# Shaping a minibinder against a MazG-like domain

A helical surface that mixes aromatic rings with closely spaced glutamates poses two chemical problems. A partner must cover the nonpolar faces, and it must compensate for the water it takes from the charged groups beside them. The target here, a bacterial NTP pyrophosphohydrolase MazG-like domain-containing protein, presents such a site to an 84-residue minibinder. All structures and binding outcomes described here are computed predictions, not measurements.

Target sequence: MRLQTYQHWLVEYYKLRQWYDYTPFIRLNFLTEEVGELAQAVRAYEIGRDRADEPPLSQQTRLAHIQEEIGDVLNNLLILAEKYQLDLAVIMQENQRKLTQRLEGKA

Starting binder sequence: GSVSVEEAADILRELKRIRHSVERFEVLRRFLRERGVDPQDPRDVKYLVLYYYNLSAYIATGDERYAEAAIEYLRRYVEARARR

Predicted structure:
């Protein structure tokens, strides 16, 4: 599935669930929470530090949690971009241009 | 202020156990509405942002000092909004 196709489906799904209309501040707060969850999942996988209030997990479950949290982070970024009417292709192209310029300037 | 340290700590523990951010927010929204606060109103949003930042750090590390900070910013947020 292409990323923009997923984003369009995601936006319609969020609208259907009445999850779309949160203010940008609240959407950013969701993103912040999911980054925390991703960080915890990475710590569990890399050094075996599961959540203190949960039983120890298998490495397979820990990796599945990382995958889930990456998805949650991605979803919040995709919705935020849509709320500001920013085109993902343009975002990626401008960032690629910036990084290419940094490489050429450091040579 | 209309939220005690104990009330803030209790809601924080409940919120931390909820993994889905929208569900977590709806629980927080209900808690705030019971106190006359609409968290989607942008006024005093800096305290709500600082609450979320510290909650995220608490989730990430398990360090209780971040939980204490999150509790304090939630209380400040409610206090600032309640004076309206």

Mutations always belong to the binder. Each mutant is made from, and compared with, the best design so far, called the reference. The starting binder is the first reference.

## 1. Q40D

The predicted effect of Q40D is negative. In the reference, this loop glutamine lies against target Y22 and T23 and hydrogen-bonds to the T23 backbone. The mutant cannot be placed reliably on the target. Aspartate is shorter and has no side-chain donor, so it may be unable to hold the loop there. Glutamine stays.

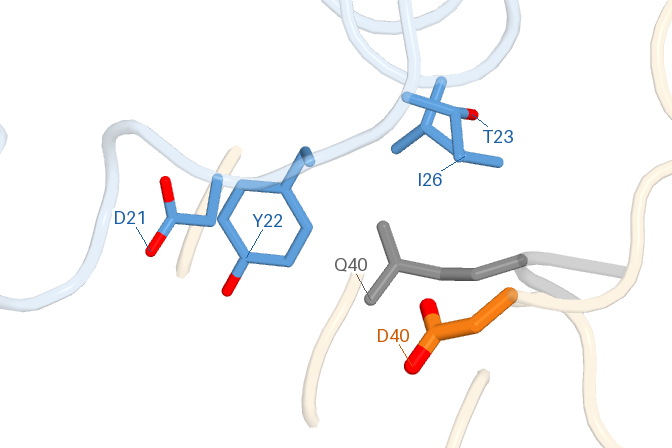
Q40D overlaid on the reference pose near target Y22 and T23, with the old side chain gray, the new one orange and target residues blue. Each close-up shows one of several predicted models, with close polar atoms joined by dashes; only those that persist from model to model count as bonds in the text.

## 2. L48Y/Y53R

L48Y/Y53R has a negative predicted effect and is discarded. Both positions lie on binder helix 3, where L48 grazes target I26 and N29, and Y53 grazes target T32. No dependable binding geometry emerges for the mutant, and such light original contacts do not explain the loss.

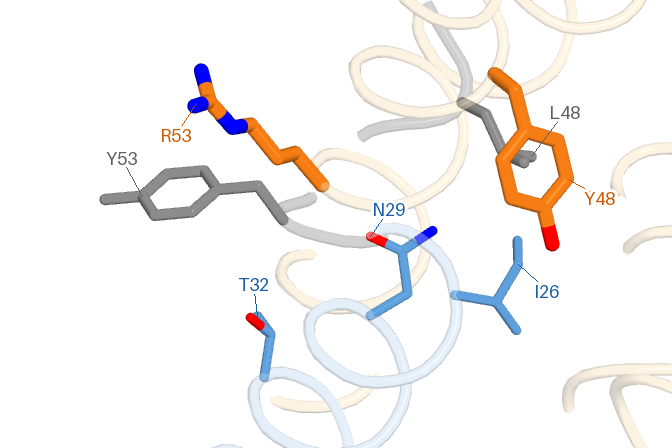
L48Y/Y53R beside target I26, N29 and T32.

## 3. V22Q

For V22Q, the predicted effect is positive. Valine on binder helix 2 nestles among target W19, Y22 and F30. Glutamine keeps these contacts and adds a hydrogen bond to target Y14, although binder R19 stops resting against target R51. The longer side chain plausibly covers the rings with its methylenes while its amide reaches a polar partner. This mutant becomes the reference.

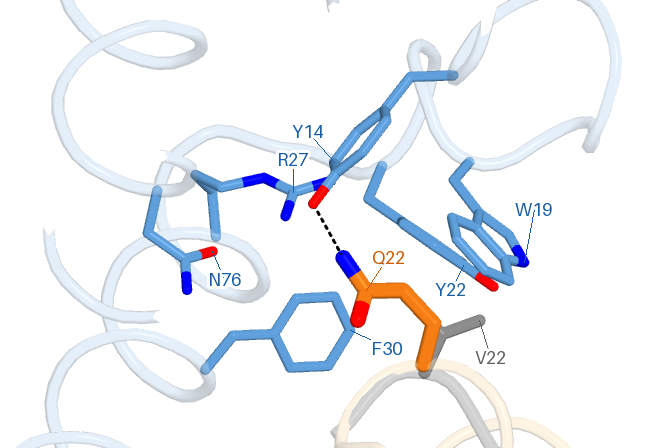
V22Q among target Y14, W19, Y22 and F30.

## 4. R24Q/S56E

The pair R24Q/S56E is strongly negative in its predicted effect. R24 on binder helix 2 forms salt bridges with target E33 and E37, while S56 on helix 3 hydrogen-bonds to the target backbone at T32 and G36. The mutant's placement is uncertain. Removing a cation and adding a larger anion beside acidic residues probably causes repulsion or crowding, but the two changes are not separated. Neither is kept.

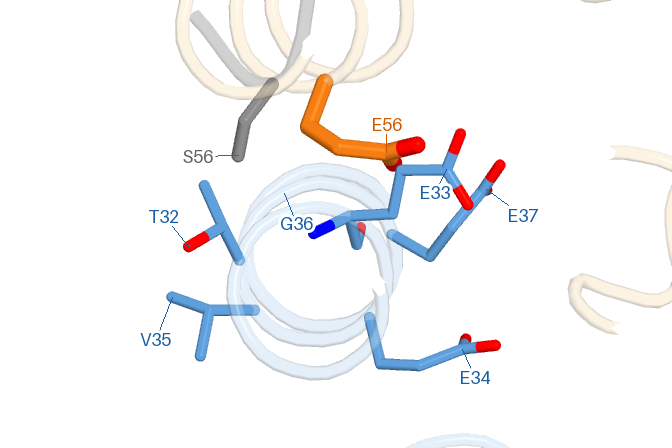
S56E overlaid on the reference pose near target T32, E33, G36 and E37.

## 5. V45Y/L55N

V45Y/L55N gives a positive predicted effect. On binder helix 3, tyrosine maintains valine's contact with target F25. Leucine 55 presses against target E33, whereas asparagine only brushes it, and binder R19 no longer sits close to the like charge of target R51. Taking a hydrophobic group away from a carboxylate may help, though neither mutation can be credited alone. Both enter the reference.

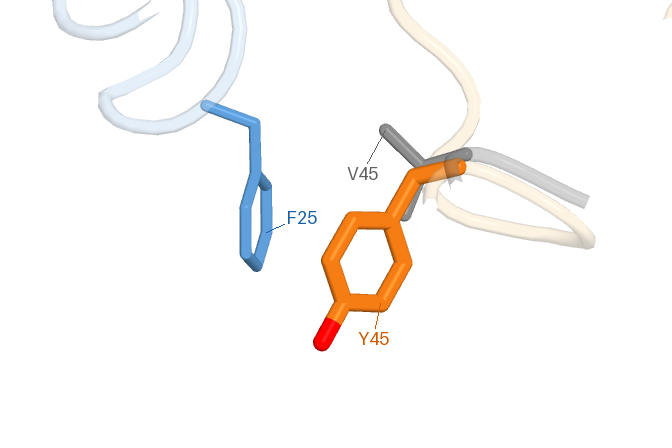
V45Y next to target F25.

## 6. K16Y/Y52S

With K16Y/Y52S, the predicted effect is strongly negative. K16 on binder helix 1 has no persistent partner, while Y16 meets target R51 and D53 and makes a backbone hydrogen bond with R51. On helix 3, S52 keeps tyrosine's contacts with target N29 and E33 and adds hydrogen bonds to both. However, binder Q22 loses its packing against target Y22, as does binder Q40 against target T23. These losses may outweigh the new bonds, and the reference stands.

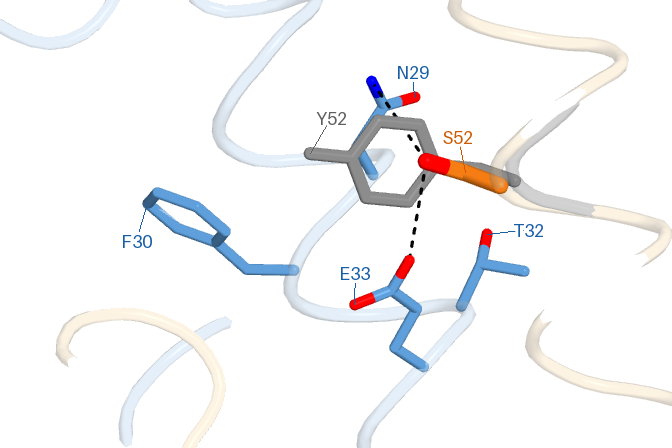
Y52S from the double mutant, with target N29, F30, T32 and E33.

## 7. Y52S

On its own, Y52S has a negative predicted effect. Serine again hydrogen-bonds to target N29 and E33, and binder Q22 and Q40 lose the same packing. The tyrosine ring may therefore help seat the wider interface, and it is retained. The milder loss than in mutant 6 suggests that K16Y adds a cost there.

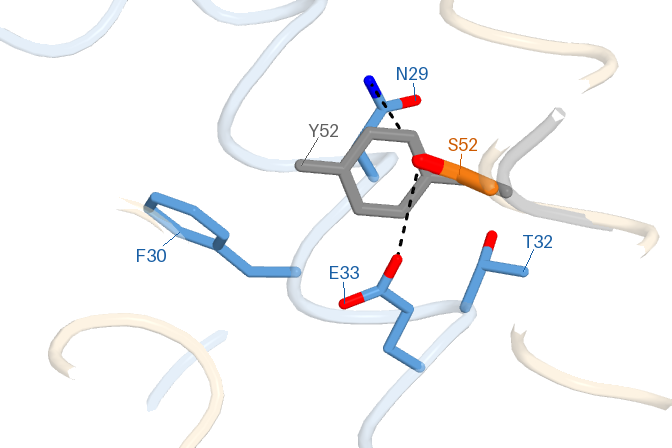
Y52S alone, with target N29, F30, T32 and E33.

## 8. L48I

The prediction for L48I is negative. Leucine on binder helix 3 skims target I26 and N29. Isoleucine skims only N29, and binder Q40 loses its packing against target T23. Branching nearer the backbone may shift the local fit, although the contacts offer only a thin explanation. Leucine remains.

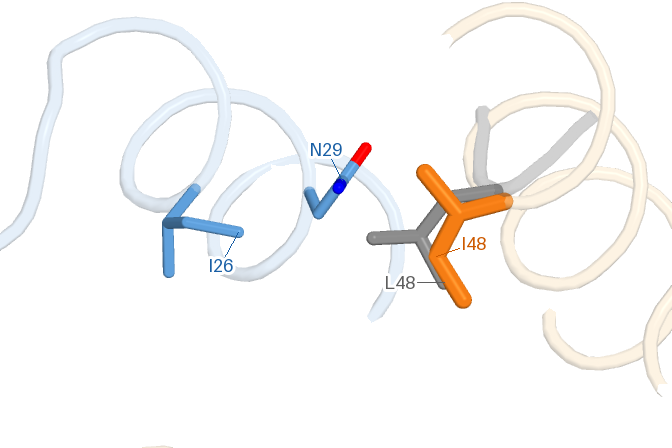
L48I near target I26 and N29.

## 9. E26D/V49A/Y53R

E26D/V49A/Y53R produces a large negative predicted effect. On binder helix 2, D26 preserves the hydrogen bond to target Y22 but gives up glutamate's packing against it. On helix 3, position 49 still only grazes target N29, and R53 touches target T32 more lightly than tyrosine does in the current reference. Looser packing is a plausible cause, with each mutation's share unknown. None is carried forward.

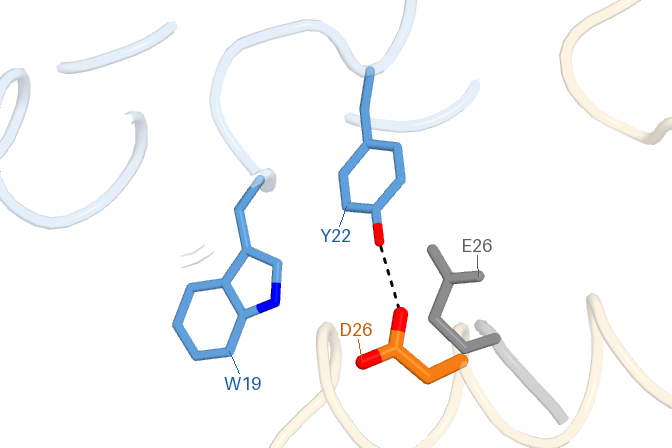
E26D beside target W19 and Y22.

## 10. S21H/E26F/Y52V

The predicted effect of S21H/E26F/Y52V is strongly negative. In the reference, S21 on binder helix 2 fits against target F30 and hydrogen-bonds to target E33 and E34. Binder E26 bonds to target Y22, and binder Y52 covers target N29 and E33. The mutant finds no convincing position, perhaps because two polar residues become bulky rings while an existing ring is removed. The reference is unchanged.

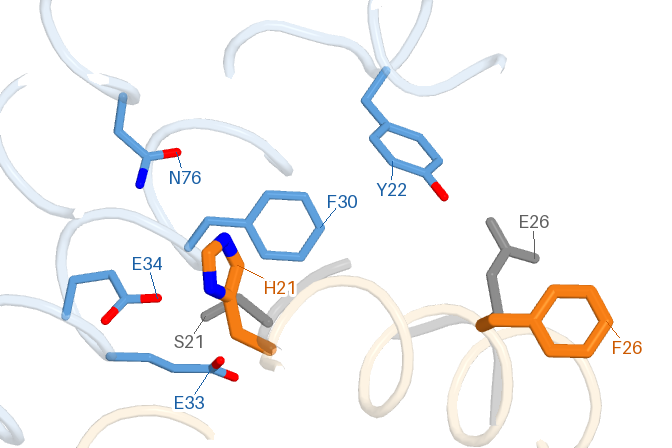
S21H and E26F with target Y22, F30, E33 and E34.

## 11. F25H

F25H alone has a strongly negative predicted effect. This phenylalanine on binder helix 2 sits against target Y22, I26 and F30. Histidine reaches the same residues, but binder Q22 loses its packing with target Y22. A smaller, more polar ring probably suits this hydrophobic patch poorly, since burying its nitrogens costs hydration. Phenylalanine is kept.

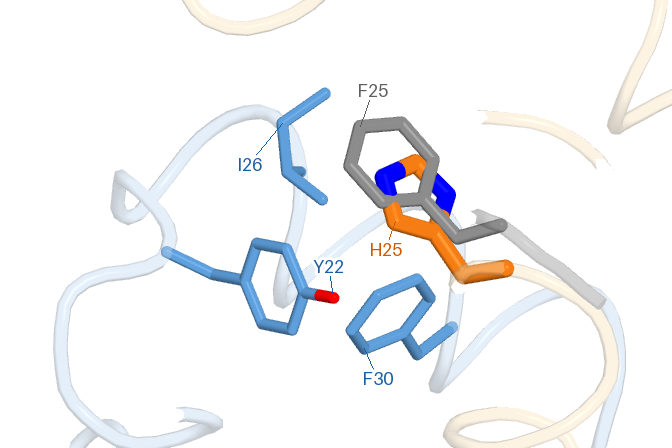
F25H among target Y22, I26 and F30.

## 12. Y45A/V49E/Y53L

For Y45A/V49E/Y53L, all on binder helix 3, the predicted effect is positive. A45 still contacts target F25, and L53 takes over tyrosine's contact with target T32. E49 brushes target F25 as well as N29, which valine already grazes. These similar contacts do not explain the gain, though all three new residues generally favor helices more than those they replace. The set joins the reference.

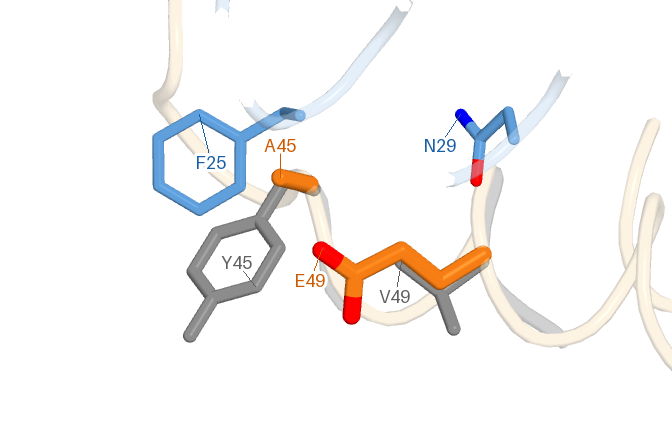
Y45A and V49E near target F25 and N29.

## 13. K16Y

As a single mutation, K16Y is negative in its predicted effect. Lysine now lies near the like charge of target R51. Tyrosine removes that pairing but scarcely reaches R51, while binder R24 gains a salt bridge with target E37. These apparently helpful changes leave the loss unexplained. Lysine stays.

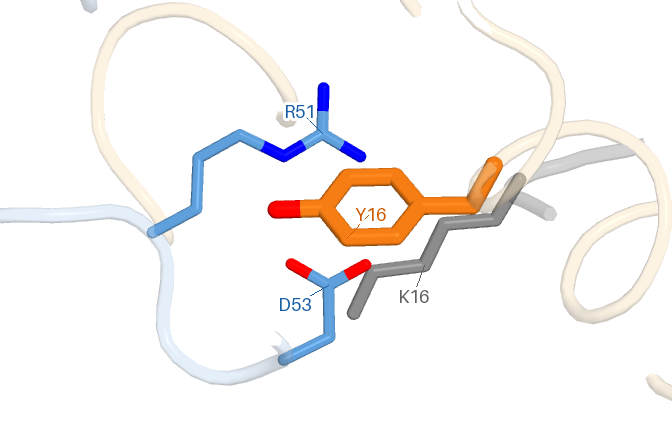
K16Y beside target R51 and D53.

## 14. K16Y/N55F/I59L

A large negative predicted effect follows from K16Y/N55F/I59L. Y16 touches and hydrogen-bonds to target R51. F55 leans on target E33 where asparagine has no lasting contact, and L59 covers target G36 and E37 as isoleucine does. Despite new polar contacts elsewhere, binder S21 loses target F30 and E34, and binder Q22 loses its packing with target Y22. Disturbance of helix 2 may be the cost, and the mutant is set aside.

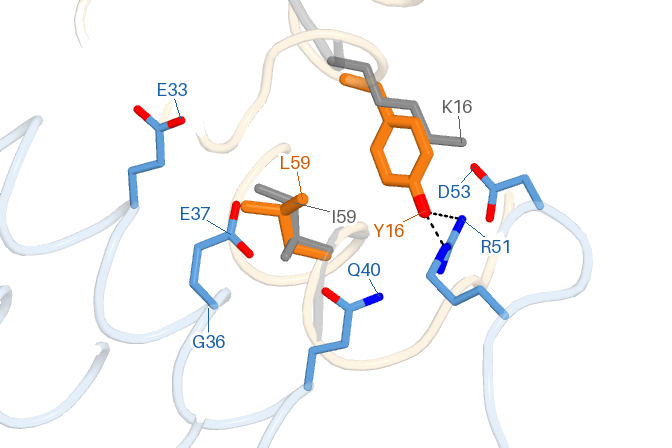
I59L and K16Y with target G36, E37, R51 and D53.

## 15. K16Y/P39I/P42Y

K16Y/P39I/P42Y has a negative predicted effect. Y16 rests on target R51 and forms a backbone hydrogen bond with it. In the binder loop, I39 contacts target I26 more fully than proline does, and Y42 reaches target T23 as well as F25. Binder R19 also gains contacts, but packing is lost between binder Q22, Q40 and A60 and target F30, T23 and G36, respectively. The gains seem to come at the expense of the existing fit, and the reference holds.

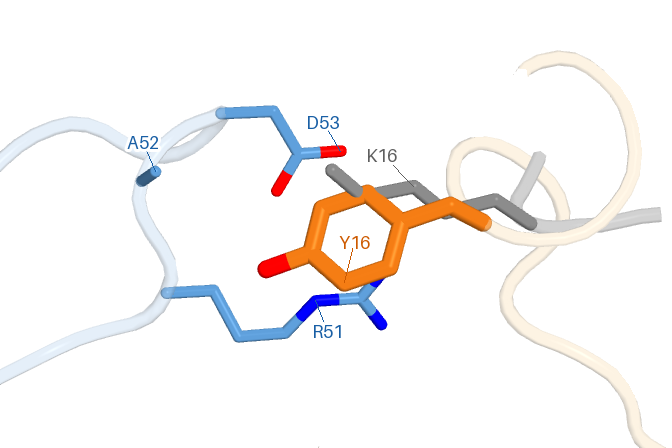
K16Y near target R51, A52 and D53.

## 16. K16Y/P42Y

With K16Y/P42Y, the predicted effect is strongly negative, and neither mutation is kept. Y16 replaces lysine's like-charge pairing with packing against target R51 and D53 and a backbone hydrogen bond to R51. Y42 again adds target T23 to proline's contact with target F25. The added contacts do not account for the result. Mutant 15 differs only by P39I, which appears to soften the loss in this background.

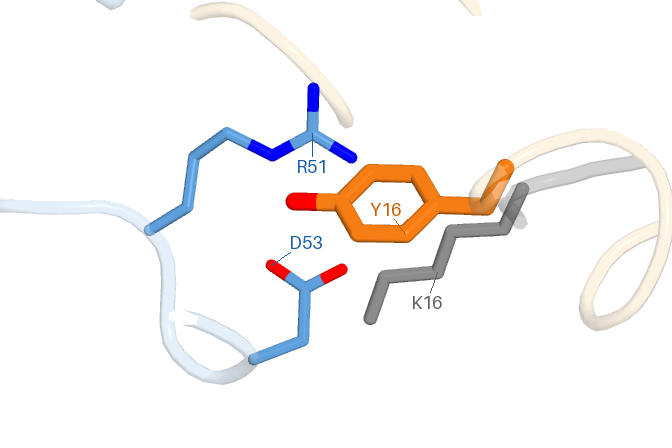
K16Y from the double mutant, with target R51 and D53.

## 17. Y52D

Y52D carries a strongly negative predicted effect. Aspartate keeps contact with target N29 and E33 and hydrogen-bonds to target T32, but brings its charge close to that of E33. Binder Q22 and R24 lose packing with target Y22 and E33, respectively, and a hydrogen bond from binder S56 shifts from the backbone of target G36 to that of E33. Repulsion probably compounds the loss of the ring, since neutral serine costs less in an earlier reference. Tyrosine is retained.

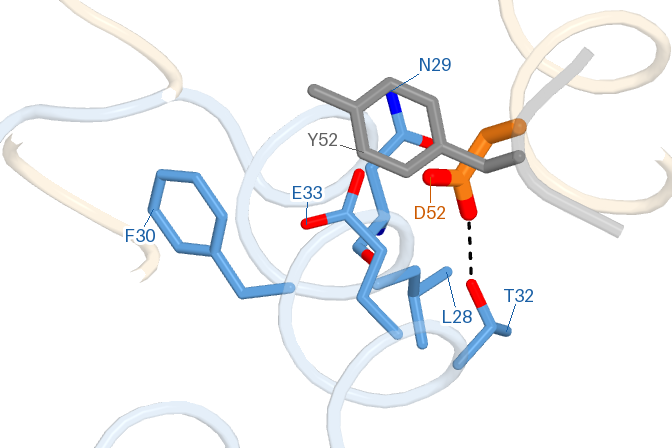
Y52D among target N29, T32 and E33.

## The best design

Mutant 12 is the best design overall, carrying V22Q/V45A/V49E/Y53L/L55N relative to the start. The combined predicted effect is strongly positive, and the interface is modelled with confidence.

Final binder sequence: GSVSVEEAADILRELKRIRHSQERFEVLRRFLRERGVDPQDPRDAKYLELYYLNNSAYIATGDERYAEAAIEYLRRYVEARARR

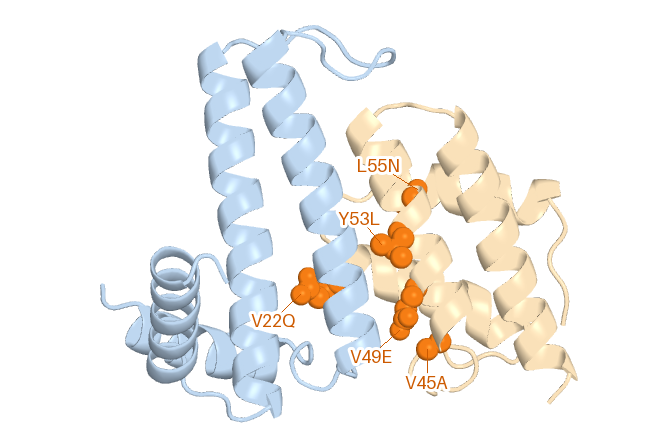
The whole final complex, with the target pale blue, the binder pale orange and side chains that differ from the start as orange spheres.

## What this target wants from a binder

The predictions favor nonpolar cover for target W19, Y22, I26 and F30, supplied by binder helix 2. Binder position 25 prefers phenylalanine to histidine, and position 22 prefers glutamine to valine. The glutamine's hydrogen bond to target Y14 is absent from the final model, so its packing may matter more. In the adjoining binder loop, Q40 bonds to the backbone of target T23 and is favored over aspartate.

Along the acidic target helix, the favored design uses small hydrogen-bond donors at binder S21 and S56 and a cation at R24, although these are changed only in combinations. The evidence is more direct for binder Y52, whose broad ring over target N29 and E33 is preferred to both serine and aspartate. Binder I59 and A60 cover target G36. Binder A45 and L53 provide packing without aromatic bulk, and polar residues are accommodated at 49 and 55.

The predictions argue against an acid at binder position 52 beside target E33, a polar ring in the hydrophobic patch, and tyrosine at binder position 16. Several mutants gain hydrogen bonds or peripheral contacts and still fare worse, so a new contact should be weighed against any packing it disturbs.